Nanobody variants against a DUF2949 domain-containing protein

The target is a DUF2949 domain-containing protein from Cyanophyceae.

Target sequence: MTIHSAQGGEIQMSPSKYSRLIHFLQEDLAISTASLAVALRHREQDPGPLAMILWQYGLITLEQLEQIYDWLETA

Starting nanobody, numbered sequentially along the chain: EVQLVESGGGLVQPGGSLTLSCAASGFTISSNVLAWYRQAPGKKRELVAGIGSIGNTEYMDSVKGRFTISRDNAKNSVYLQMNSLRAEDTAVYYCAALVFYSRSGSSGRMYWGQGTLVTVSS

Predicted starting complex, target first:
């Protein structure tokens, strides 16, 4: 997945961090591929942070959402 | 600059009620997740309740039915209504914001207030 940016420098984003986020969700938080697919489909209709979408649709707990934010700050 | 300022803590009797407030500045709460945490003496901080951008909420089991999280987007504030208070609810309560800086959710941070003390005692 490629994320385009019109501001802040180079056109291309950092897809490696997004891939590492997906890995963290699947391996460390044990979020299923099916749950991720559900969240990504909702994100297409109502764009927003993946972690927030996961929580909004009951696919993760609030404690897991906190762990994701912790990861974002340290990764 | 992001700031979260809690208020409304105090001394209350068991069975009593208290409303905590958290005024946010430096970001708009309507697009973010806001949460209340608490930390009792000698214990780890624990998540109490959270509220998301679409009004979705989640509560820790021990406070369900007694606590209600809400928000007022016009005042950029979040609240915790605490009813049927018990001694084990005694803690410093912290407001926290889970703020995203990108739409992808690959950049974001948690911000914390300074805390407000709630003491439930006879």
């Amino acid at each position: 997945m490629t994320i385009h940016s019109a501001q802040g420098g180079e056109i291309q984003m950092s897809p490696s961090k997004y891939s590492r986020l997906i890995h963290f969700l699947q391996e460390d938080l044990a979020i299923s591929t099916a749950s991720l697919a559900v969240a990504l489909r909702h994100r297409e209709q109502d764009p927003g942070p993946l972690a927030m979408i996961l929580w909004q649709y009951g696919l993760i707990t609030l404690e897991q959402l906190e762990q994701i934010y912790d990861w974002l700050e340290t990764a | 600059e992001v700031q979260l300022v809690e208020s409304g803590g105090g001394l209350v009797q068991p069975g009593g009620s208290l409303t905590l407030s958290c005024a946010a500045s430096g970001f708009t709460i309507s697009s973010n997740v806001l949460a209340w945490y608490r930390q009792a003496p000698g214990k780890k901080r624990e998540l109490v309740a959270g509220i998301g951008s679409i009004g979705n909420t989640e509560y820790m089991d021990s406070v369900k039915g007694r606590f209600t999280i809400s928000r007022d987007n016009a005042k950029n504030s979040v609240y915790l209504q605490m009813n049927s208070l018990r001694a084990e609810d005694t803690a410093v309560y912290y407001c926290a914001a889970l703020v995203f800086y990108s739409r992808s959710g690959s950049s974001g941070r948690m911000y914390w207030g300074q805390g407000t003390l709630v003491t439930v005692s006879s």

Every structure and every verdict on binding here comes from computation, not from experiment.

In which direction does S31K push predicted binding? Nowhere; it stays about where it was. Ser31, in the binder's CDR1 loop, only grazes target Met52, and lysine does the same. Its extra length and charge find no partner, so the starting design remains the running best.

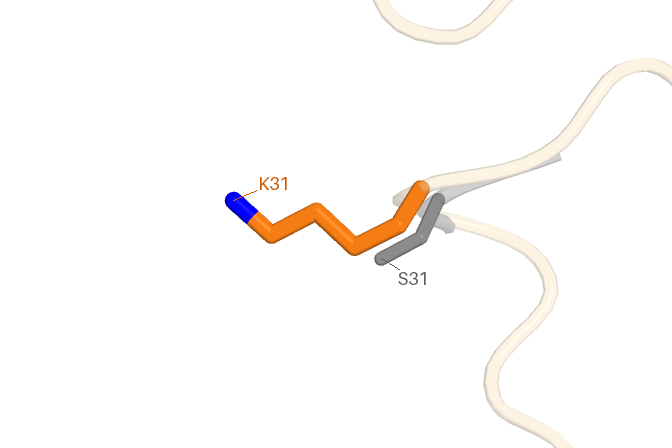
The S31K site, with the old side chain in gray and the new in orange; target residues, blue in other close-ups, are too distant to appear. Dashes in these pictures mark polar contacts in a single prediction; a bond that most other predictions lack is treated as absent in the text.

Is the M110V variant worth pursuing? Not for binding, which is predicted to be about unchanged. In CDR3, both methionine and valine rest against target Tyr69 and hydrogen-bond to target Glu73. That bond comes from the binder's backbone, which may be why a shorter side chain serves as well. Met110 stays.

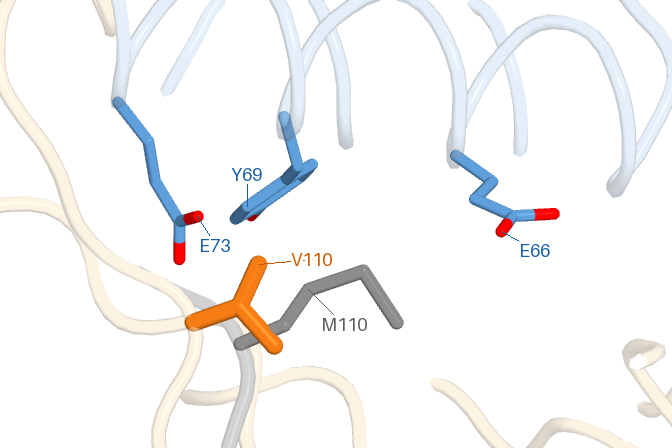
M110V beside target Glu66, Tyr69 and Glu73.

Which way should we expect G50W to shift affinity? Downward; it likely drops, and we keep glycine. Gly50 in CDR2 lies just within reach of target Trp55 and Leu62, and with tryptophan there the complex cannot be modelled reliably. A bulky ring probably has no room where glycine fits.

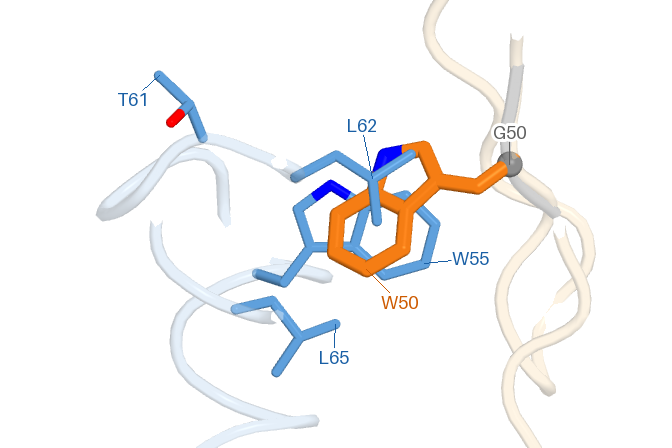
G50W laid onto the earlier design's pose, with target Trp55, Thr61, Leu62 and Leu65.

If we swap in R103F+M110F, does the binder hold the target any differently? Yes, it is predicted to hold on better, and this becomes the running best. In CDR3, Arg103 lay against target Pro47, whereas Phe103 has no lasting contact. Phe110 leans on target Glu66, giving up methionine's contacts with target Tyr69 and Glu73.

The binder also shifts its position. A backbone hydrogen bond to target Tyr69 now comes from Gly105 instead of Leu98, while binder Val33 and Tyr37 lose their packing against target Leu65 and Glu66, respectively. The new seating may account for the gain, but neither replacement can be credited alone.

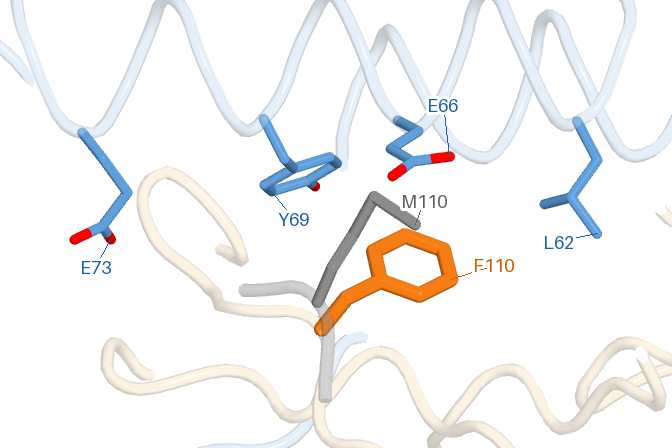
M110F with target Leu62, Glu66, Tyr69 and Glu73.

Where does S31Y move computed binding? It hardly moves, so serine stays. In the present pose, neither serine nor tyrosine at this CDR1 position keeps in touch with the target. With lysine and tyrosine both making little difference, the position seems peripheral.

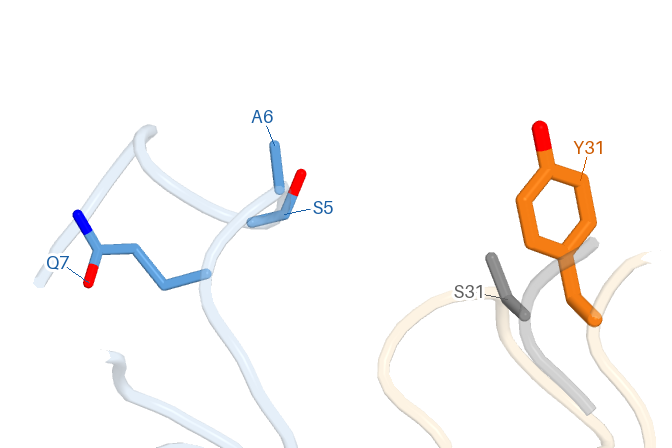
S31Y near target Ser5, Ala6 and Gln7.

Is F27P worth taking further? No, it is predicted to bind worse, and it is set aside. Neither residue at this CDR1 position has a stable contact with the target, yet the pose changes. Binder Tyr37 meets target Glu66 and binder Phe100 meets target Pro49, but Gly105 loses its hydrogen bond to target Tyr69. Phe27 may support the loop's shape from within, in a way proline cannot.

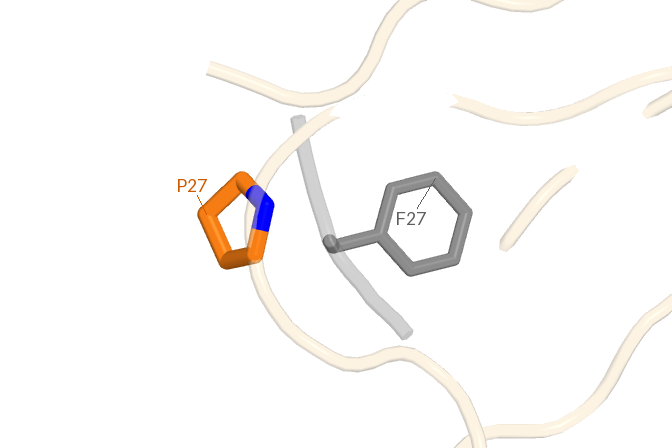
F27P, with the old binder laid onto the new pose and no target residue close enough to draw.

Can you predict how S104T shifts affinity? In neither direction; it is likely about the same. Ser104 in CDR3 touches target Glu10 and hydrogen-bonds to its backbone, while threonine touches and hydrogen-bonds to target Gln12 instead. This looks like an even trade between two small polar residues, and the running best stands.

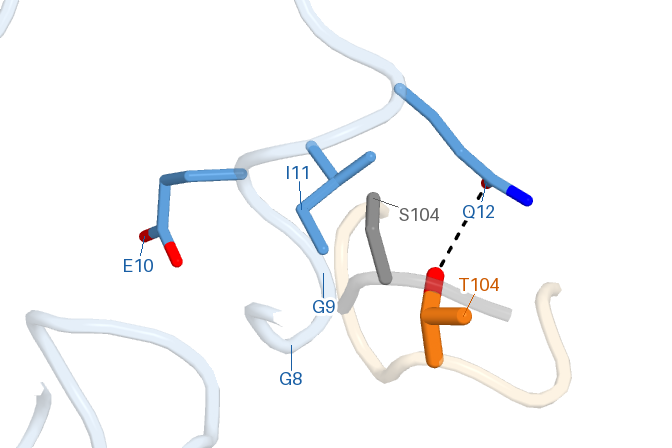
S104T alongside the target stretch from Gly8 to Gln12.

With G50P in place, does the binder's grip change? Yes, it is predicted to weaken greatly. Glycine's light contact with target Trp55 and Leu62 gives way to a complex with no dependable pose. Proline restricts the backbone and, like tryptophan, adds bulk, so this CDR2 position probably needs glycine's small size or its flexibility. Gly50 is retained.

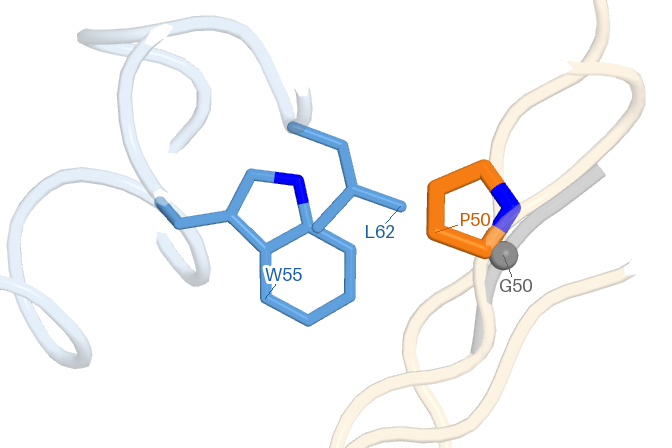
G50P laid onto the earlier design's pose, with target Trp55 and Leu62.

In which direction does V33I push modelled binding? Downward, so valine stays. Val33 in CDR1 nestles against Met52, Trp55 and Leu62, hydrophobic residues on the target's helices. Isoleucine is also hydrophobic and only one carbon larger, yet the variant cannot be placed with confidence. The likely lesson is that valine already fills the available space.

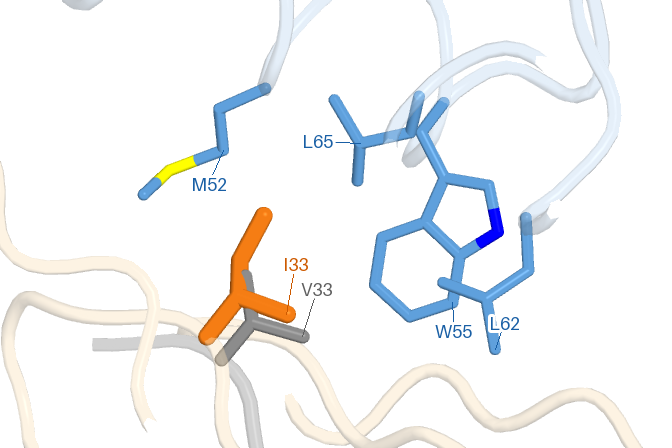
V33I among target Met52, Trp55, Leu62 and Leu65.

Is the G52N variant worth pursuing? No, its predicted binding is far worse, and it is dropped. Gly52 in CDR2 skims target Trp55, and the asparagine variant has no trustworthy pose. As at position 50, having no side chain may be what lets the binder approach that large ring.

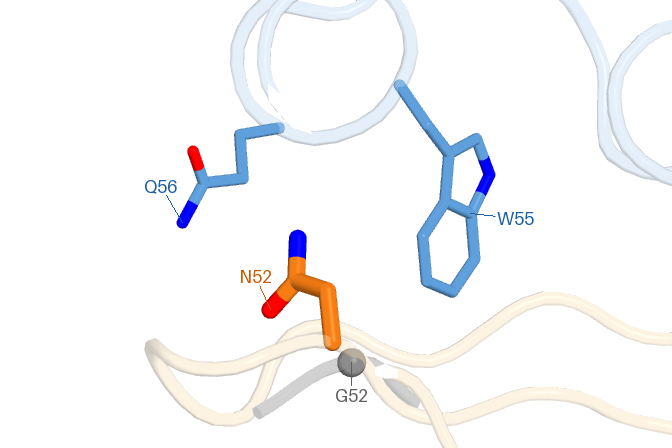
G52N beside target Trp55 and Gln56.

Which way would you expect S106Y to shift affinity? Upward; it likely rises, and tyrosine joins the running best. Ser106 in CDR3 brushes target Gln12, Met13 and Leu72. Tyrosine reaches, still lightly, to target Glu10, Ile11, Pro49, Tyr69 and Leu72, and binder Tyr101 gains a hydrogen bond to target Glu73. The ring may help settle CDR3 between the target's loops and its helical surface.

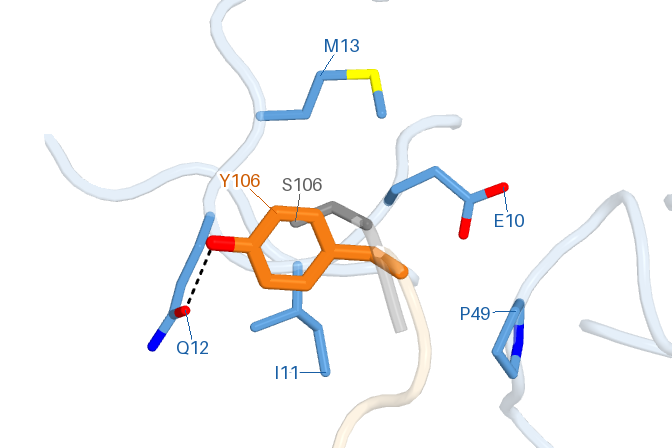
S106Y with target Glu10, Ile11, Gln12, Met13 and Pro49.

If we now swap in S104G, does the binder hold on any differently? Yes, its computed hold improves, and glycine is carried forward. By this round Ser104 only grazes target Pro49, as does glycine. The difference appears at binder Tyr106, which now presses against target Glu10 and Gly48. Glycine plausibly lets CDR3 bend to seat the ring, a freedom threonine would not have offered.

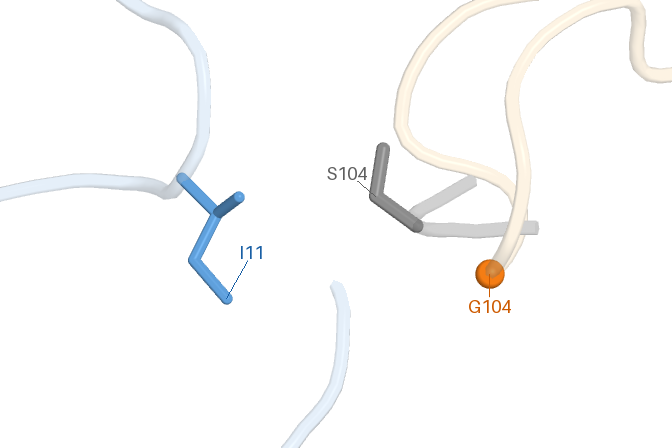
S104G near target Ile11.

In which direction does E58D push predicted binding? Sharply downward, so glutamate stays. Glu58 in CDR2 hydrogen-bonds to target Trp55 and to the backbone of target Leu62, and lies against Thr61 and Leu62 there. With aspartate, no reliable pose emerges. The charge is the same but the side chain is a carbon shorter, which suggests that reach is essential to these bonds.

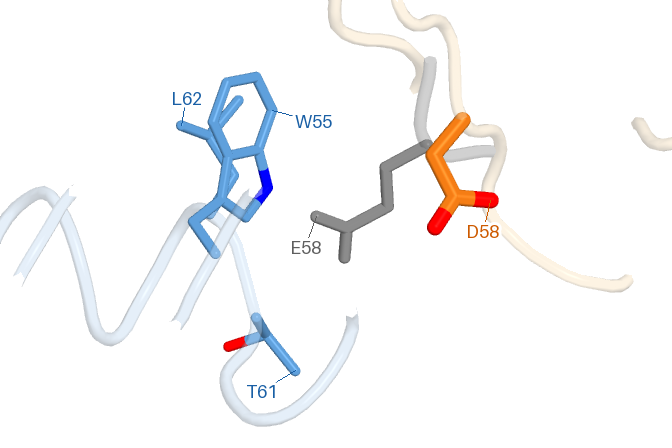
E58D laid onto the earlier design's pose, with target Trp55, Thr61 and Leu62.

Is I54L worth adopting? Not for binding, which is computed to be much the same. Both isoleucine and leucine at this CDR2 position rest on target Gln56, so the contact appears indifferent to where the side chain branches. We keep Ile54.

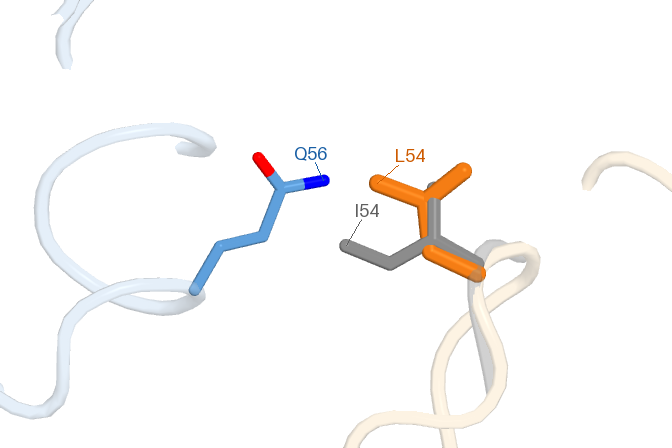
I54L beside target Gln56.

What do you predict Y106V does to affinity? It likely lowers it, and tyrosine is kept. Tyr106 spans two target loop segments, with Glu10 and Ile11 in one and Gly48 and Pro49 in the other. Valine reaches only target Gly9 and Glu10, and binder Glu58 loses its packing against target Leu62. Valine seems too small to bridge the segments.

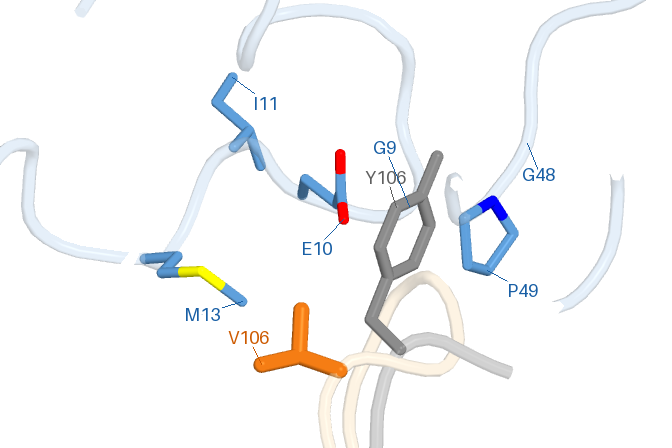
Y106V with target Gly9, Glu10, Ile11, Met13, Gly48 and Pro49.

Does swapping in I29V alter the binder's hold? Yes, it is predicted to hold on better, and the variant becomes the running best. Neither residue at this CDR1 position makes a persistent contact with the target, but framework Arg45 gains a salt bridge to target Glu66. That charge pairing may help, though the contacts do not explain how the replacement brings it about.

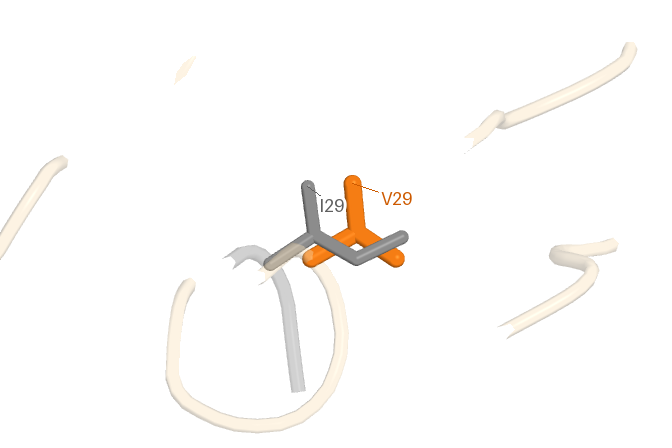
The I29V site, with no target residue near enough to be drawn.

Where does Y106M send modelled binding? Far downward, so Tyr106 stays. Methionine lies against target Met13 alone, abandoning the ring's contacts with target Glu10, Ile11, Gly48 and Pro49. A long, flexible hydrophobic chain is apparently no substitute for a broad, flat ring.

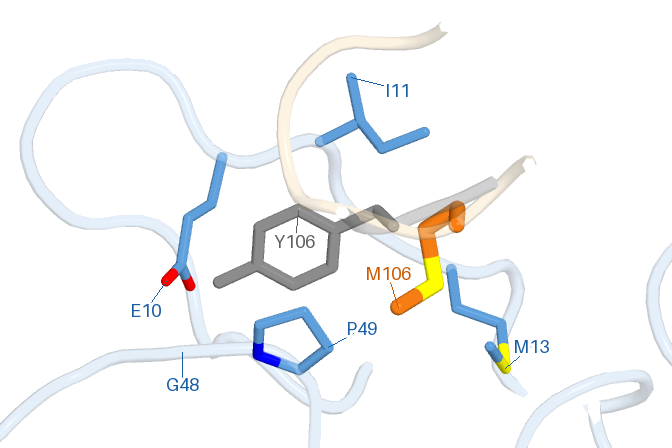
Y106M with target Glu10, Ile11, Met13, Gly48 and Pro49.

Is the Y106L variant worth pursuing? No, it is expected to bind worse, and the running best is unchanged. Leucine meets target Glu10, Gln12 and Met13 but loses Ile11, Gly48 and Pro49, and the salt bridge from binder Arg45 to target Glu66 disappears. Like valine and methionine, it engages only one of the loop segments that tyrosine joins, which probably explains their shared direction, though not why methionine fares worst.

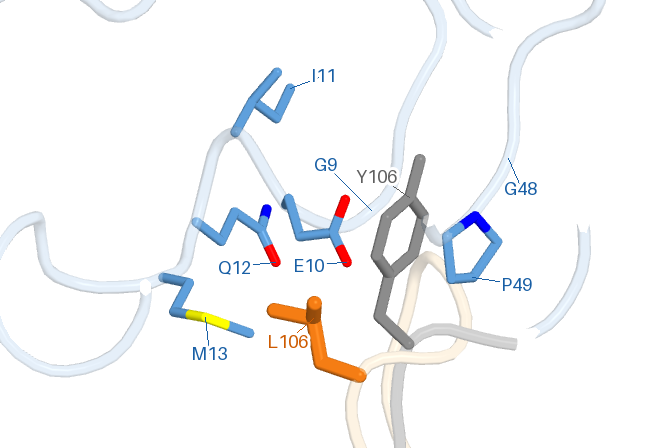
Y106L with target Gly9 through Met13, Gly48 and Pro49.

The best design overall carries I29V+R103F+S104G+S106Y+M110F. It is predicted to bind far better than the start, and its interface is modelled with confidence.

Final sequence: EVQLVESGGGLVQPGGSLTLSCAASGFTVSSNVLAWYRQAPGKKRELVAGIGSIGNTEYMDSVKGRFTISRDNAKNSVYLQMNSLRAEDTAVYYCAALVFYSFGGYSGRFYWGQGTLVTVSS

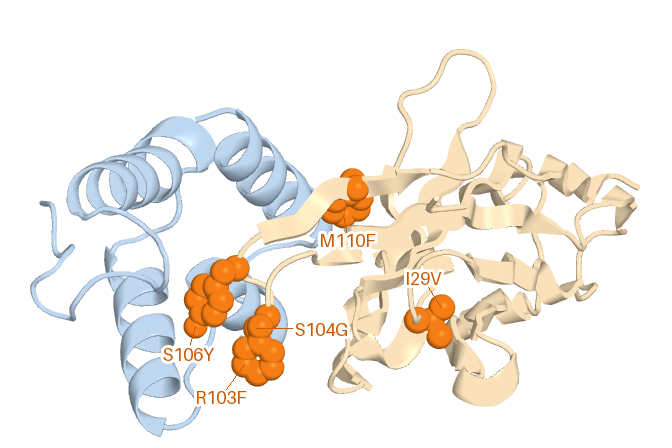
The whole final complex, with the target in pale blue, the binder in pale orange and the side chains that differ from the start as orange spheres.

So what does this target want from a binder? Around its helical patch of Met52, Trp55 and Leu62, the predictions favor a close fit: a compact hydrophobic valine at binder position 33, glycines at 50 and 52, and a glutamate at 58 long enough to hydrogen-bond to target Trp55 and the Leu62 backbone. At target Tyr69, the favored design supplies hydrophobic Leu98 and Phe100 and a backbone hydrogen bond from Gly105. It meets the target's acidic residues with positive charges and tyrosine hydrogen bonds, using Arg45 and Tyr37 for Glu66, where Phe110 also rests, and Arg109 and Tyr101 for Glu73.

Across the target's loops, the predictions favor a tyrosine ring at binder position 106, with a flexible glycine at 104. Away from the interface they prefer valine to isoleucine at 29, and they are indifferent to the replacements tried at 31 and 54. They argue against adding side chains at 50 or 52, enlarging Val33, shortening Glu58, putting proline at 27, or trading Tyr106 for an aliphatic side chain.